# Side chains at the interface of a minibinder and ribosomal protein uL14

A valine on one strand of the large ribosomal subunit protein uL14 meets the binder in two ways: its side chain lies against a helix, and its backbone forms hydrogen bonds with the binder's backbone. This protein is our target, and the binder is a miniprotein of 82 residues. All structures and binding effects here are computed, not measured.

Target sequence: MIQKNAILDVADNSGARKVLCIGFLGGKKSATVGDVIVVSAKVAAPKGRVTKGKVYKAVIVRVKGPIRRLDGSIIRFSSNAVVLVNDQGDPLGTRVFGPVRKFPVGEFTKVMSLAVEVL

Starting binder sequence: SLEFELSQFKSEEEFAHALAARALEEGASSKKGVLRFLLRAAPNMSDEEAIRLGAKVINAVGSFPEVSLEEARRLLREVRAQ

Here is the predicted structure of the unmutated complex.
């Protein structure tokens, strides 16, 4: 589970490289893959779409902790990562890097479509 | 209360970031949505305070175009007319 003040990698080309978790949607106190969180940009490219220090929404696409799949298998990712999204759930960038967890049908379909691998 | 929460932060900028996060957590999706959130959270806040703080909170959200105090005043006027 991702807690407030967790630092996450950014798995897109939005210009953000590291983000800080500063909030959660839906009154939650922690989050995992598929959840939308509120983040502050901590490290960002100089000329990207993202301004260091500003607040964004992001969807969690990878977590280091164990994830139990419906078939009973357990997977873990090597990093905690997000993709920055707009209010429609579409990525701010145009590319998604690395694997992402499979989302429920109808959720974040564009994010998954940009990913090379969905687990 | 909002006044007590403000006293817990080292700067207005830090407070504006926290309010931006809360607004987004509650589903604000526009500059006016942020202003509606502020009016709900602090119903006794004066219009001048709401304009000044509202501009800072809106400008803390990276997906929104930045606003001037004049633009924030206009937006607040529109929100209250609804």
């Amino acid at each position: 589970m991702i807690q407030k003040n967790a630092i996450l990698d950014v798995a897109d080309n939005s210009g953000a490289r590291k983000v800080l978790c500063i909030g959660f949607l839906g009154g939650k106190k922690s989050a995992t893959v598929g959840d939308v969180i509120v983040v502050s940009a901590k490290v960002a490219a100089p000329k990207g779409r993202v301004t260091k220090g500003k607040v964004y929404k992001a969807v969690i696409v990878r977590v280091k902790g164990p994830i139990r799949r419906l078939d009973g298998s357990i997977i873990r990712f090597s990093s905690n990562a997000v993709v920055l999204v707009n209010d429609q759930g579409d990525p701010l960038g145009t590319r998604v890097f690395g694997p992402v967890r499979k989302f429920p049908v109808g959720e974040f379909t564009k994010v998954m479509s940009l990913a090379v691998e969905v687990l | 209360s909002l006044e007590f929460e403000l006293s817990q932060f080292k700067s207005e900028e830090e407070f504006a970031h926290a309010l931006a996060a809360r607004a987004l957590e509650e589903g604000a999706s526009s500059k006016k949505g942020v202003l509606r959130f502020l009016l709900r959270a602090a119903p006794n806040m004066s219009d001048e305070e709401a304009i000044r703080l509202g501009a800072k909170v809106i400008n803390a959200v990276g997906s929104f175009p930045e606003v001037s105090l004049e633009e924030a005043r206009r937006l607040l006027r529109e929100v209250r007319a609804q």

That valine is target V55. Binder helix 1 lies across it and target I22, G23, F24 and V38, while the end of helix 3 and the following loop run beside target K54 and V55. Each trial makes one change to the parent sequence, meaning the best binder so far.

## Helix 1 and the loop beside the target strand

Trial 1 changes L to K at position 24, where the binder's leucine rests against target V38 and K57. The predicted verdict is strongly destabilizing for binding. The variant cannot be placed reliably on the target. Lysine probably spoils a nonpolar contact and brings a like charge toward target K57.

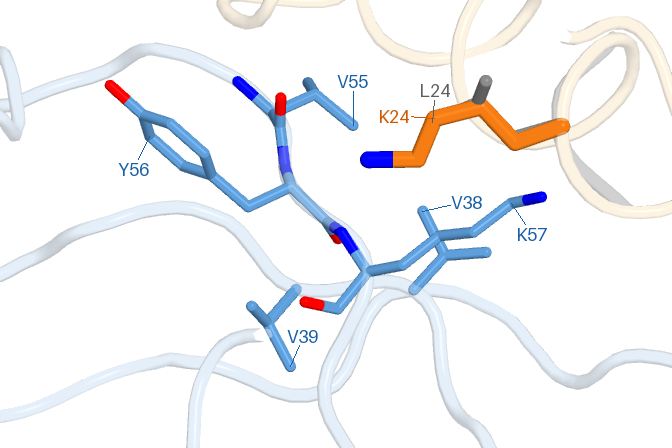
L to K at position 24, overlaid on the parent's pose near target V38 and K57, with the old side chain gray, the new one orange and target residues blue. Here and below, any dashes link polar atoms that lie close in one sampled model; the discussion ignores those that don't recur across predictions.

Trial 2 changes G to M at position 62, a loop residue whose backbone hydrogen-bonds to that of target V55. Modelled binding is far weaker than in the parent sequence, and no dependable pose emerges. Glycine may allow a close approach or a backbone turn that a larger residue cannot.

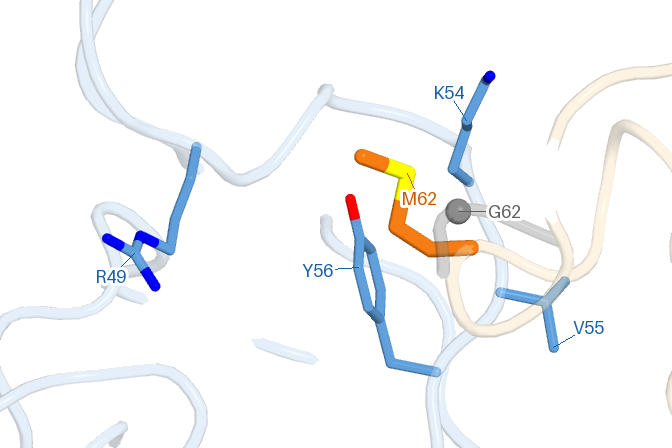
G to M at position 62, with target R49, K54, V55 and Y56.

Trial 3 changes E to K at position 25 in helix 1. The glutamate lies against target G23 and F24 and hydrogen-bonds to the latter's backbone. Affinity is expected to decrease. Lysine touches target G23 and V38 but gives up both interactions with target F24, which may account for the loss.

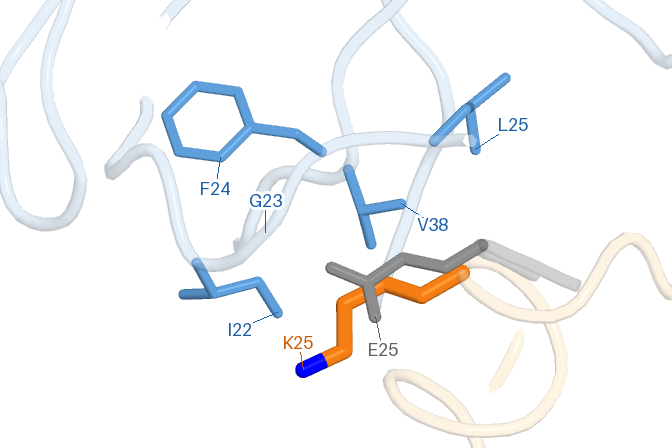
E to K at position 25, with target G23, F24 and V38.

Trial 4 changes E to Q at position 66, a loop residue that forms a salt bridge with target K54. Predicted affinity stays about level, and the change is not kept. Glutamine hydrogen-bonds to the same lysine, so the charge pairing seems to add little.

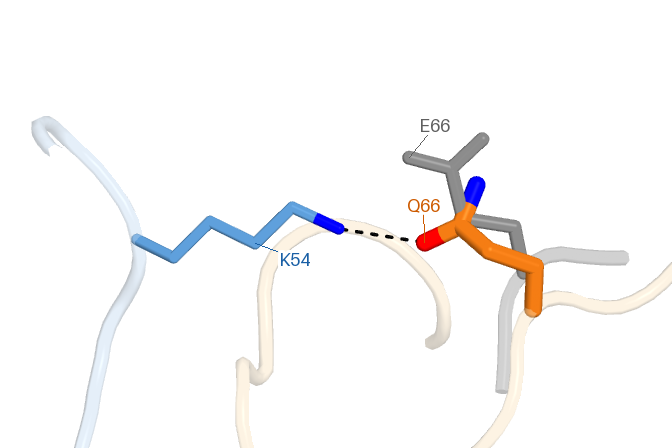
E to Q at position 66, with target K54.

Trial 5 changes E to F at position 25, again replacing the glutamate beside target G23 and F24. The change is computed to be severely destabilizing for binding. The resulting pose is too uncertain to read, but a rigid ring may fit poorly so near the target backbone.

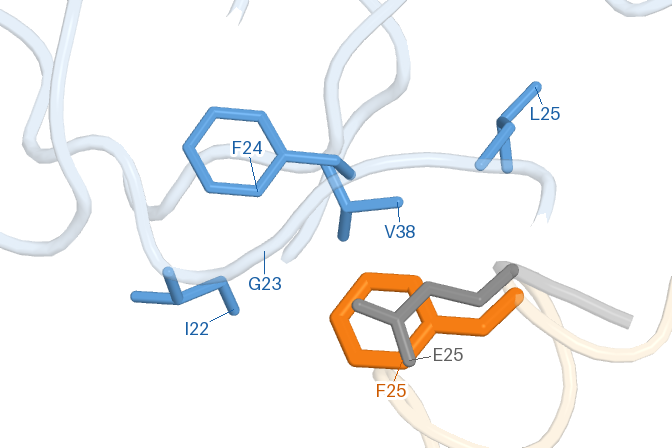
E to F at position 25, with target G23, F24 and V38.

Trial 6 changes S to F at position 63, where the loop serine only grazes target V55 and Y56. The variant is predicted to bind more weakly than the parent sequence. The ring settles against target Y56, while binder S29 loses its contact with target D87. Making room for the ring may shift the binder elsewhere.

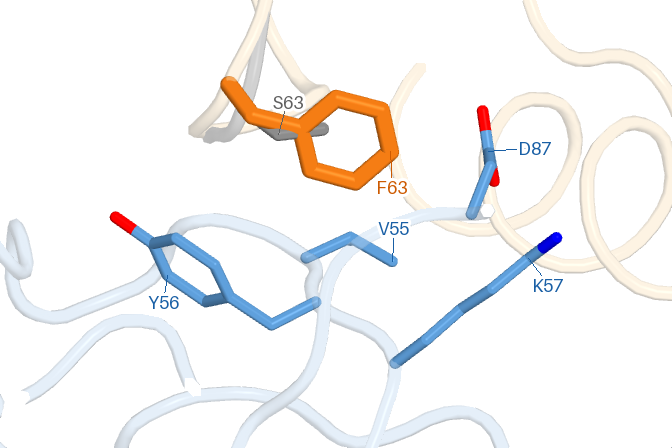
S to F at position 63, with target V55, Y56 and D87.

Trial 7 changes N to E at position 59 in helix 3, which has a backbone hydrogen bond with target K54. Affinity is expected to stay put, and the parent sequence stands. The bond persists, plausibly because it does not need this side chain. Binder E66 loses its salt bridge, again suggesting that this pairing matters little.

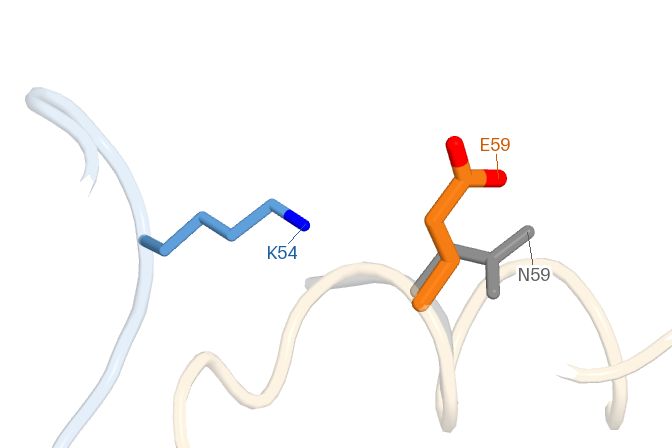
N to E at position 59, with target K54.

## Helix 1 over target I22, G23 and V38

Trial 8 changes E to M at position 25, removing the glutamate that touches target G23 and hydrogen-bonds to the backbone of target F24. Predicted affinity rises sharply, and this variant becomes the parent sequence. Methionine gives up the hydrogen bond but still touches both residues, and it adds target V38. A flexible, uncharged chain probably fits this nonpolar patch without the cost of stripping water from a charge.

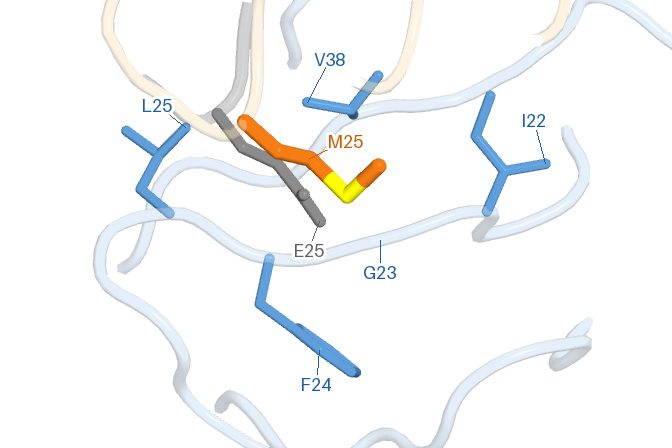
E to M at position 25, with target G23, F24 and V38.

Trial 9 changes M to R at position 25, where methionine covers target G23, F24 and V38. The computed verdict is strongly destabilizing for binding. Arginine reaches the same residues, so the contacts alone do not explain the drop. The likely cost is a charged group held against a nonpolar surface.

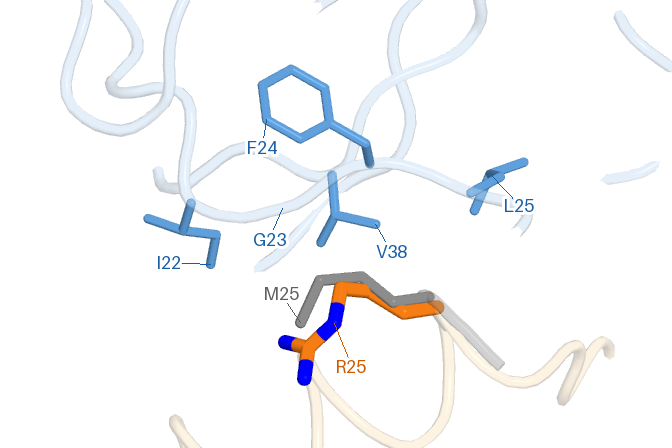
M to R at position 25, with target G23, F24 and V38.

Trial 10 changes A to Y at position 21, one helical turn away, where alanine sits against target I22. Modelled binding is much weaker than in the parent sequence, with no trustworthy placement of the binder. The helix probably lies too close to the target here to take a tyrosine comfortably.

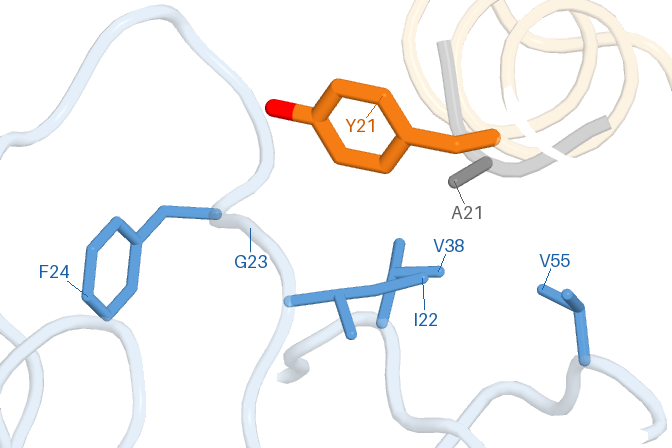
A to Y at position 21, with target I22, V38 and V55.

## The binder's loops and the end of helix 3

Trial 11 changes N to S at position 44, a loop site with no consistent target contact. Affinity is expected to remain about the same, and the change is left behind. Serine makes no steady contact either, consistent with a mild polar swap outside the interface.

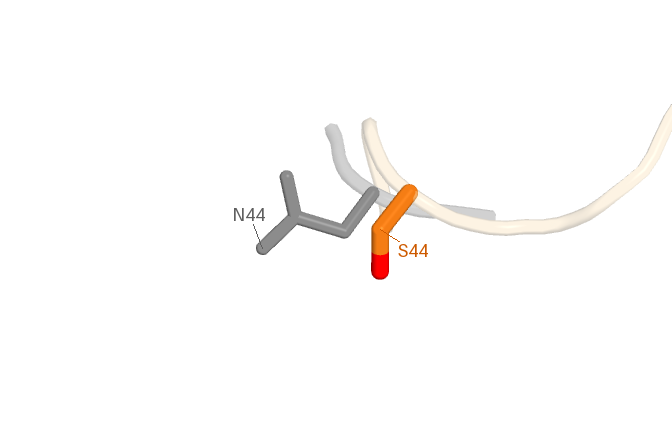
N to S at position 44, with no target residue near enough to show.

Trial 12 changes S to Y at position 30, another loop residue without a lasting target contact. Predicted affinity falls. Tyrosine only brushes target D87, and so faint a contact does not explain the loss.

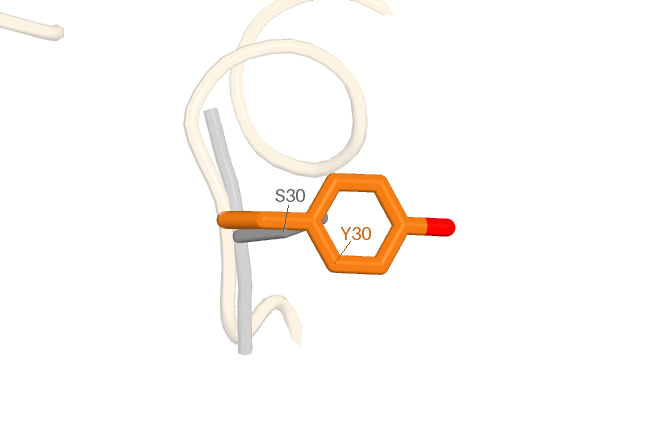
S to Y at position 30, with no target residue in range.

Trial 13 changes A to D at position 60 in helix 3, whose backbone pairs with that of target V55. The change is predicted to destabilize binding. The hydrogen bond survives, so the cause may lie within the binder, as aspartate suits a helix less well than alanine does.

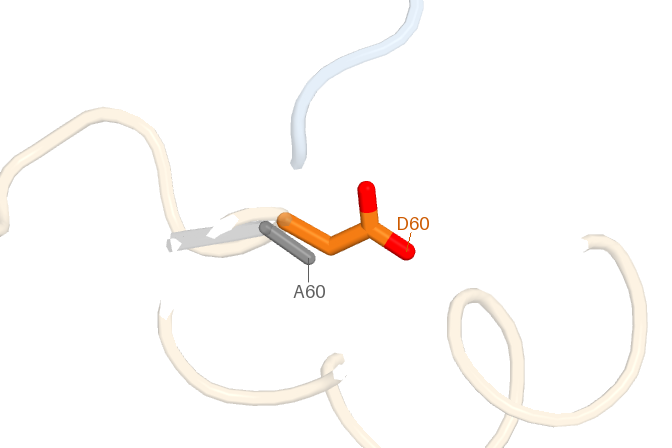
A to D at position 60, with no target residue close enough to draw.

Trial 14 changes G to Y at position 62, the other backbone partner of target V55. Computed binding is far weaker than in the parent sequence. As with methionine here, no reliable pose is found. Similar results from such different side chains suggest that this position has no room for bulk.

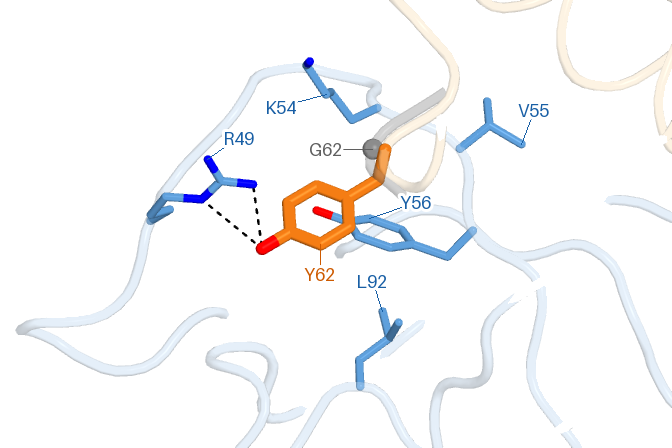
G to Y at position 62, with target K54, V55, Y56 and L92.

Trial 15 changes F to Y at position 64, where the loop phenylalanine makes only glancing contact with target D87. Affinity is expected to increase, and the change joins M25 in the parent sequence. Tyrosine rests against target D87 and hydrogen-bonds to it. The added hydroxyl is the likely reason, since it offers the aspartate a donor while preserving the ring.

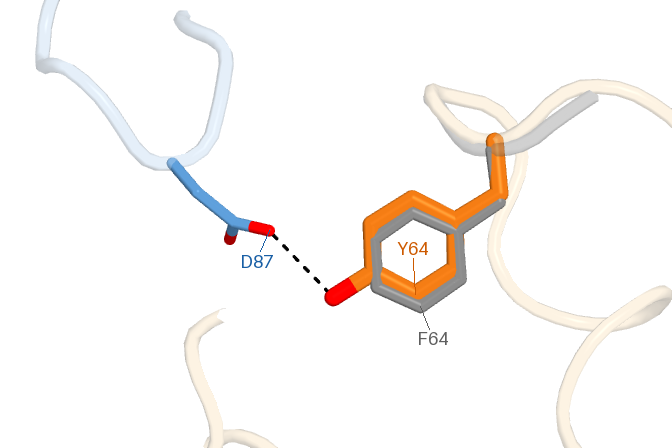
F to Y at position 64, with target D87.

## The binder's N-terminus and helix 1

Trial 16 changes E to Y at position 3, in a loop, where the glutamate has no steady target contact. Predicted affinity stays roughly level, so glutamate remains. Tyrosine finds no lasting partner either, presumably because the site lies away from the target.

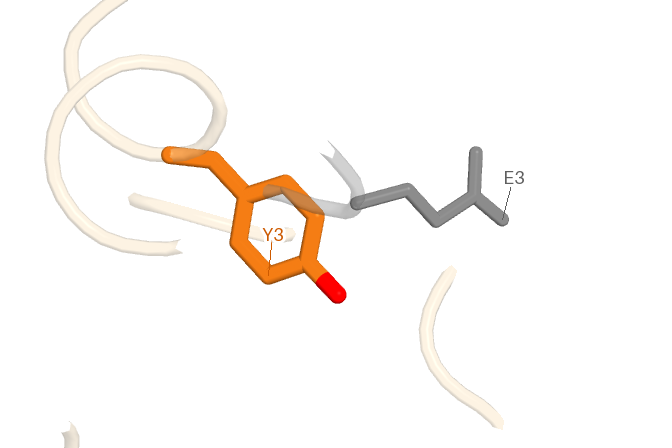
E to Y at position 3, with the parent overlaid on the new pose and no target residue near enough to show.

Trial 17 changes M to F at position 25, replacing the methionine that lies over target G23, F24 and V38. The predicted effect on binding is strongly destabilizing. The ring keeps target G23 and V38 but trades target F24 for target L25. Together with trial 5, this suggests that the patch needs a suitable shape as well as nonpolar character.

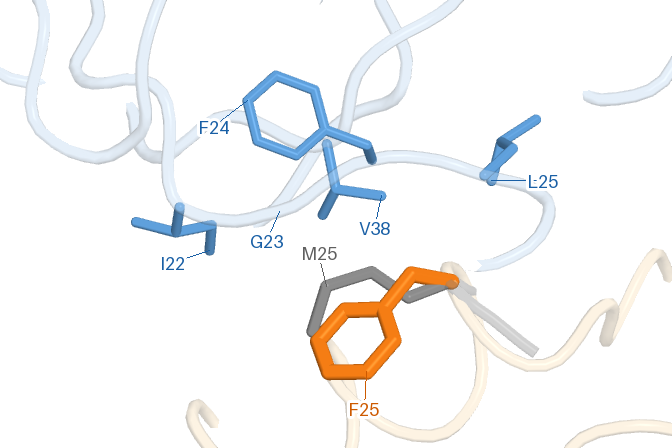
M to F at position 25, with target G23, F24, L25 and V38.

Trial 18 changes A to W at position 21, the alanine against target I22. Modelled binding is weaker than in the parent sequence. Tryptophan touches target I22 and V55, but binder M25 loses target F24, perhaps because the ring displaces the helix. Tyrosine costs more, on an earlier parent, so size alone may not set the penalty.

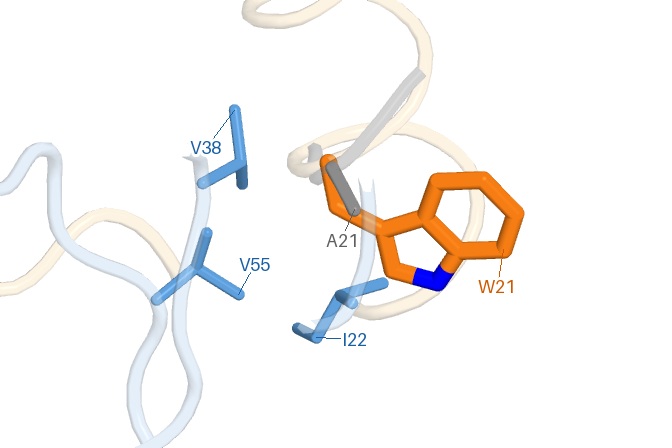
A to W at position 21, with target I22, V38 and V55.

Trial 19 changes L to V at position 19, a helix 1 residue with no stable target contact. Affinity is predicted to increase, and the variant becomes the parent sequence. Valine also lacks such a contact, so the contacts leave the gain unexplained. Altered packing within the binder is one possibility.

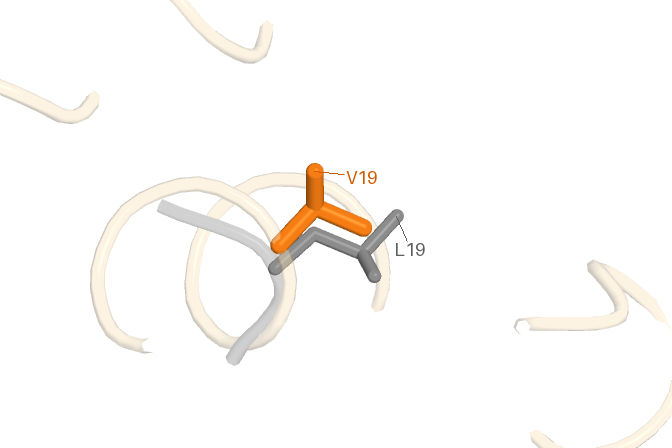
L to V at position 19, with no target residue in range.

## The interface as a whole

The best design carries L to V at position 19, E to M at position 25 and F to Y at position 64. It is predicted to bind far better than the start, and its interface is modelled with confidence.

Final binder sequence: SLEFELSQFKSEEEFAHAVAARALMEGASSKKGVLRFLLRAAPNMSDEEAIRLGAKVINAVGSYPEVSLEEARRLLREVRAQ

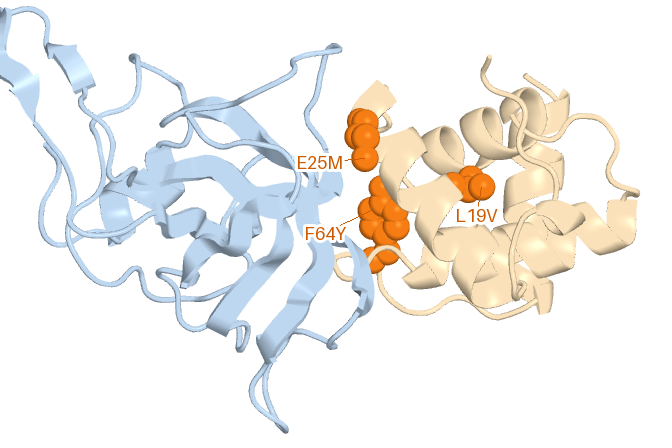
The final complex, with the target pale blue, the binder pale orange and the side chains that differ from the start as orange spheres.

Along helix 1, the predictions favor a closely fitted nonpolar face. They prefer a small residue such as alanine at position 21 against target I22 and V55, leucine at 24 against target V38 and K57, and flexible methionine at 25 across target I22, G23, F24 and V38. Binder H17, never varied here, also touches target V55 and hydrogen-bonds to the backbone of target G53. Away from the contact face, valine is preferred to leucine at 19.

Along the target strand, the predictions favor keeping binder A60 and G62, whose backbones pair with target V55, and placing tyrosine at 64 to hydrogen-bond with target D87. Binder positions 59 and 66, beside target K54, tolerate the polar swaps tried. On these predictions, the binder should avoid charge at 24, 25 and 60, aromatic rings at 21, 25, 30 and 63, and bulky side chains at 62.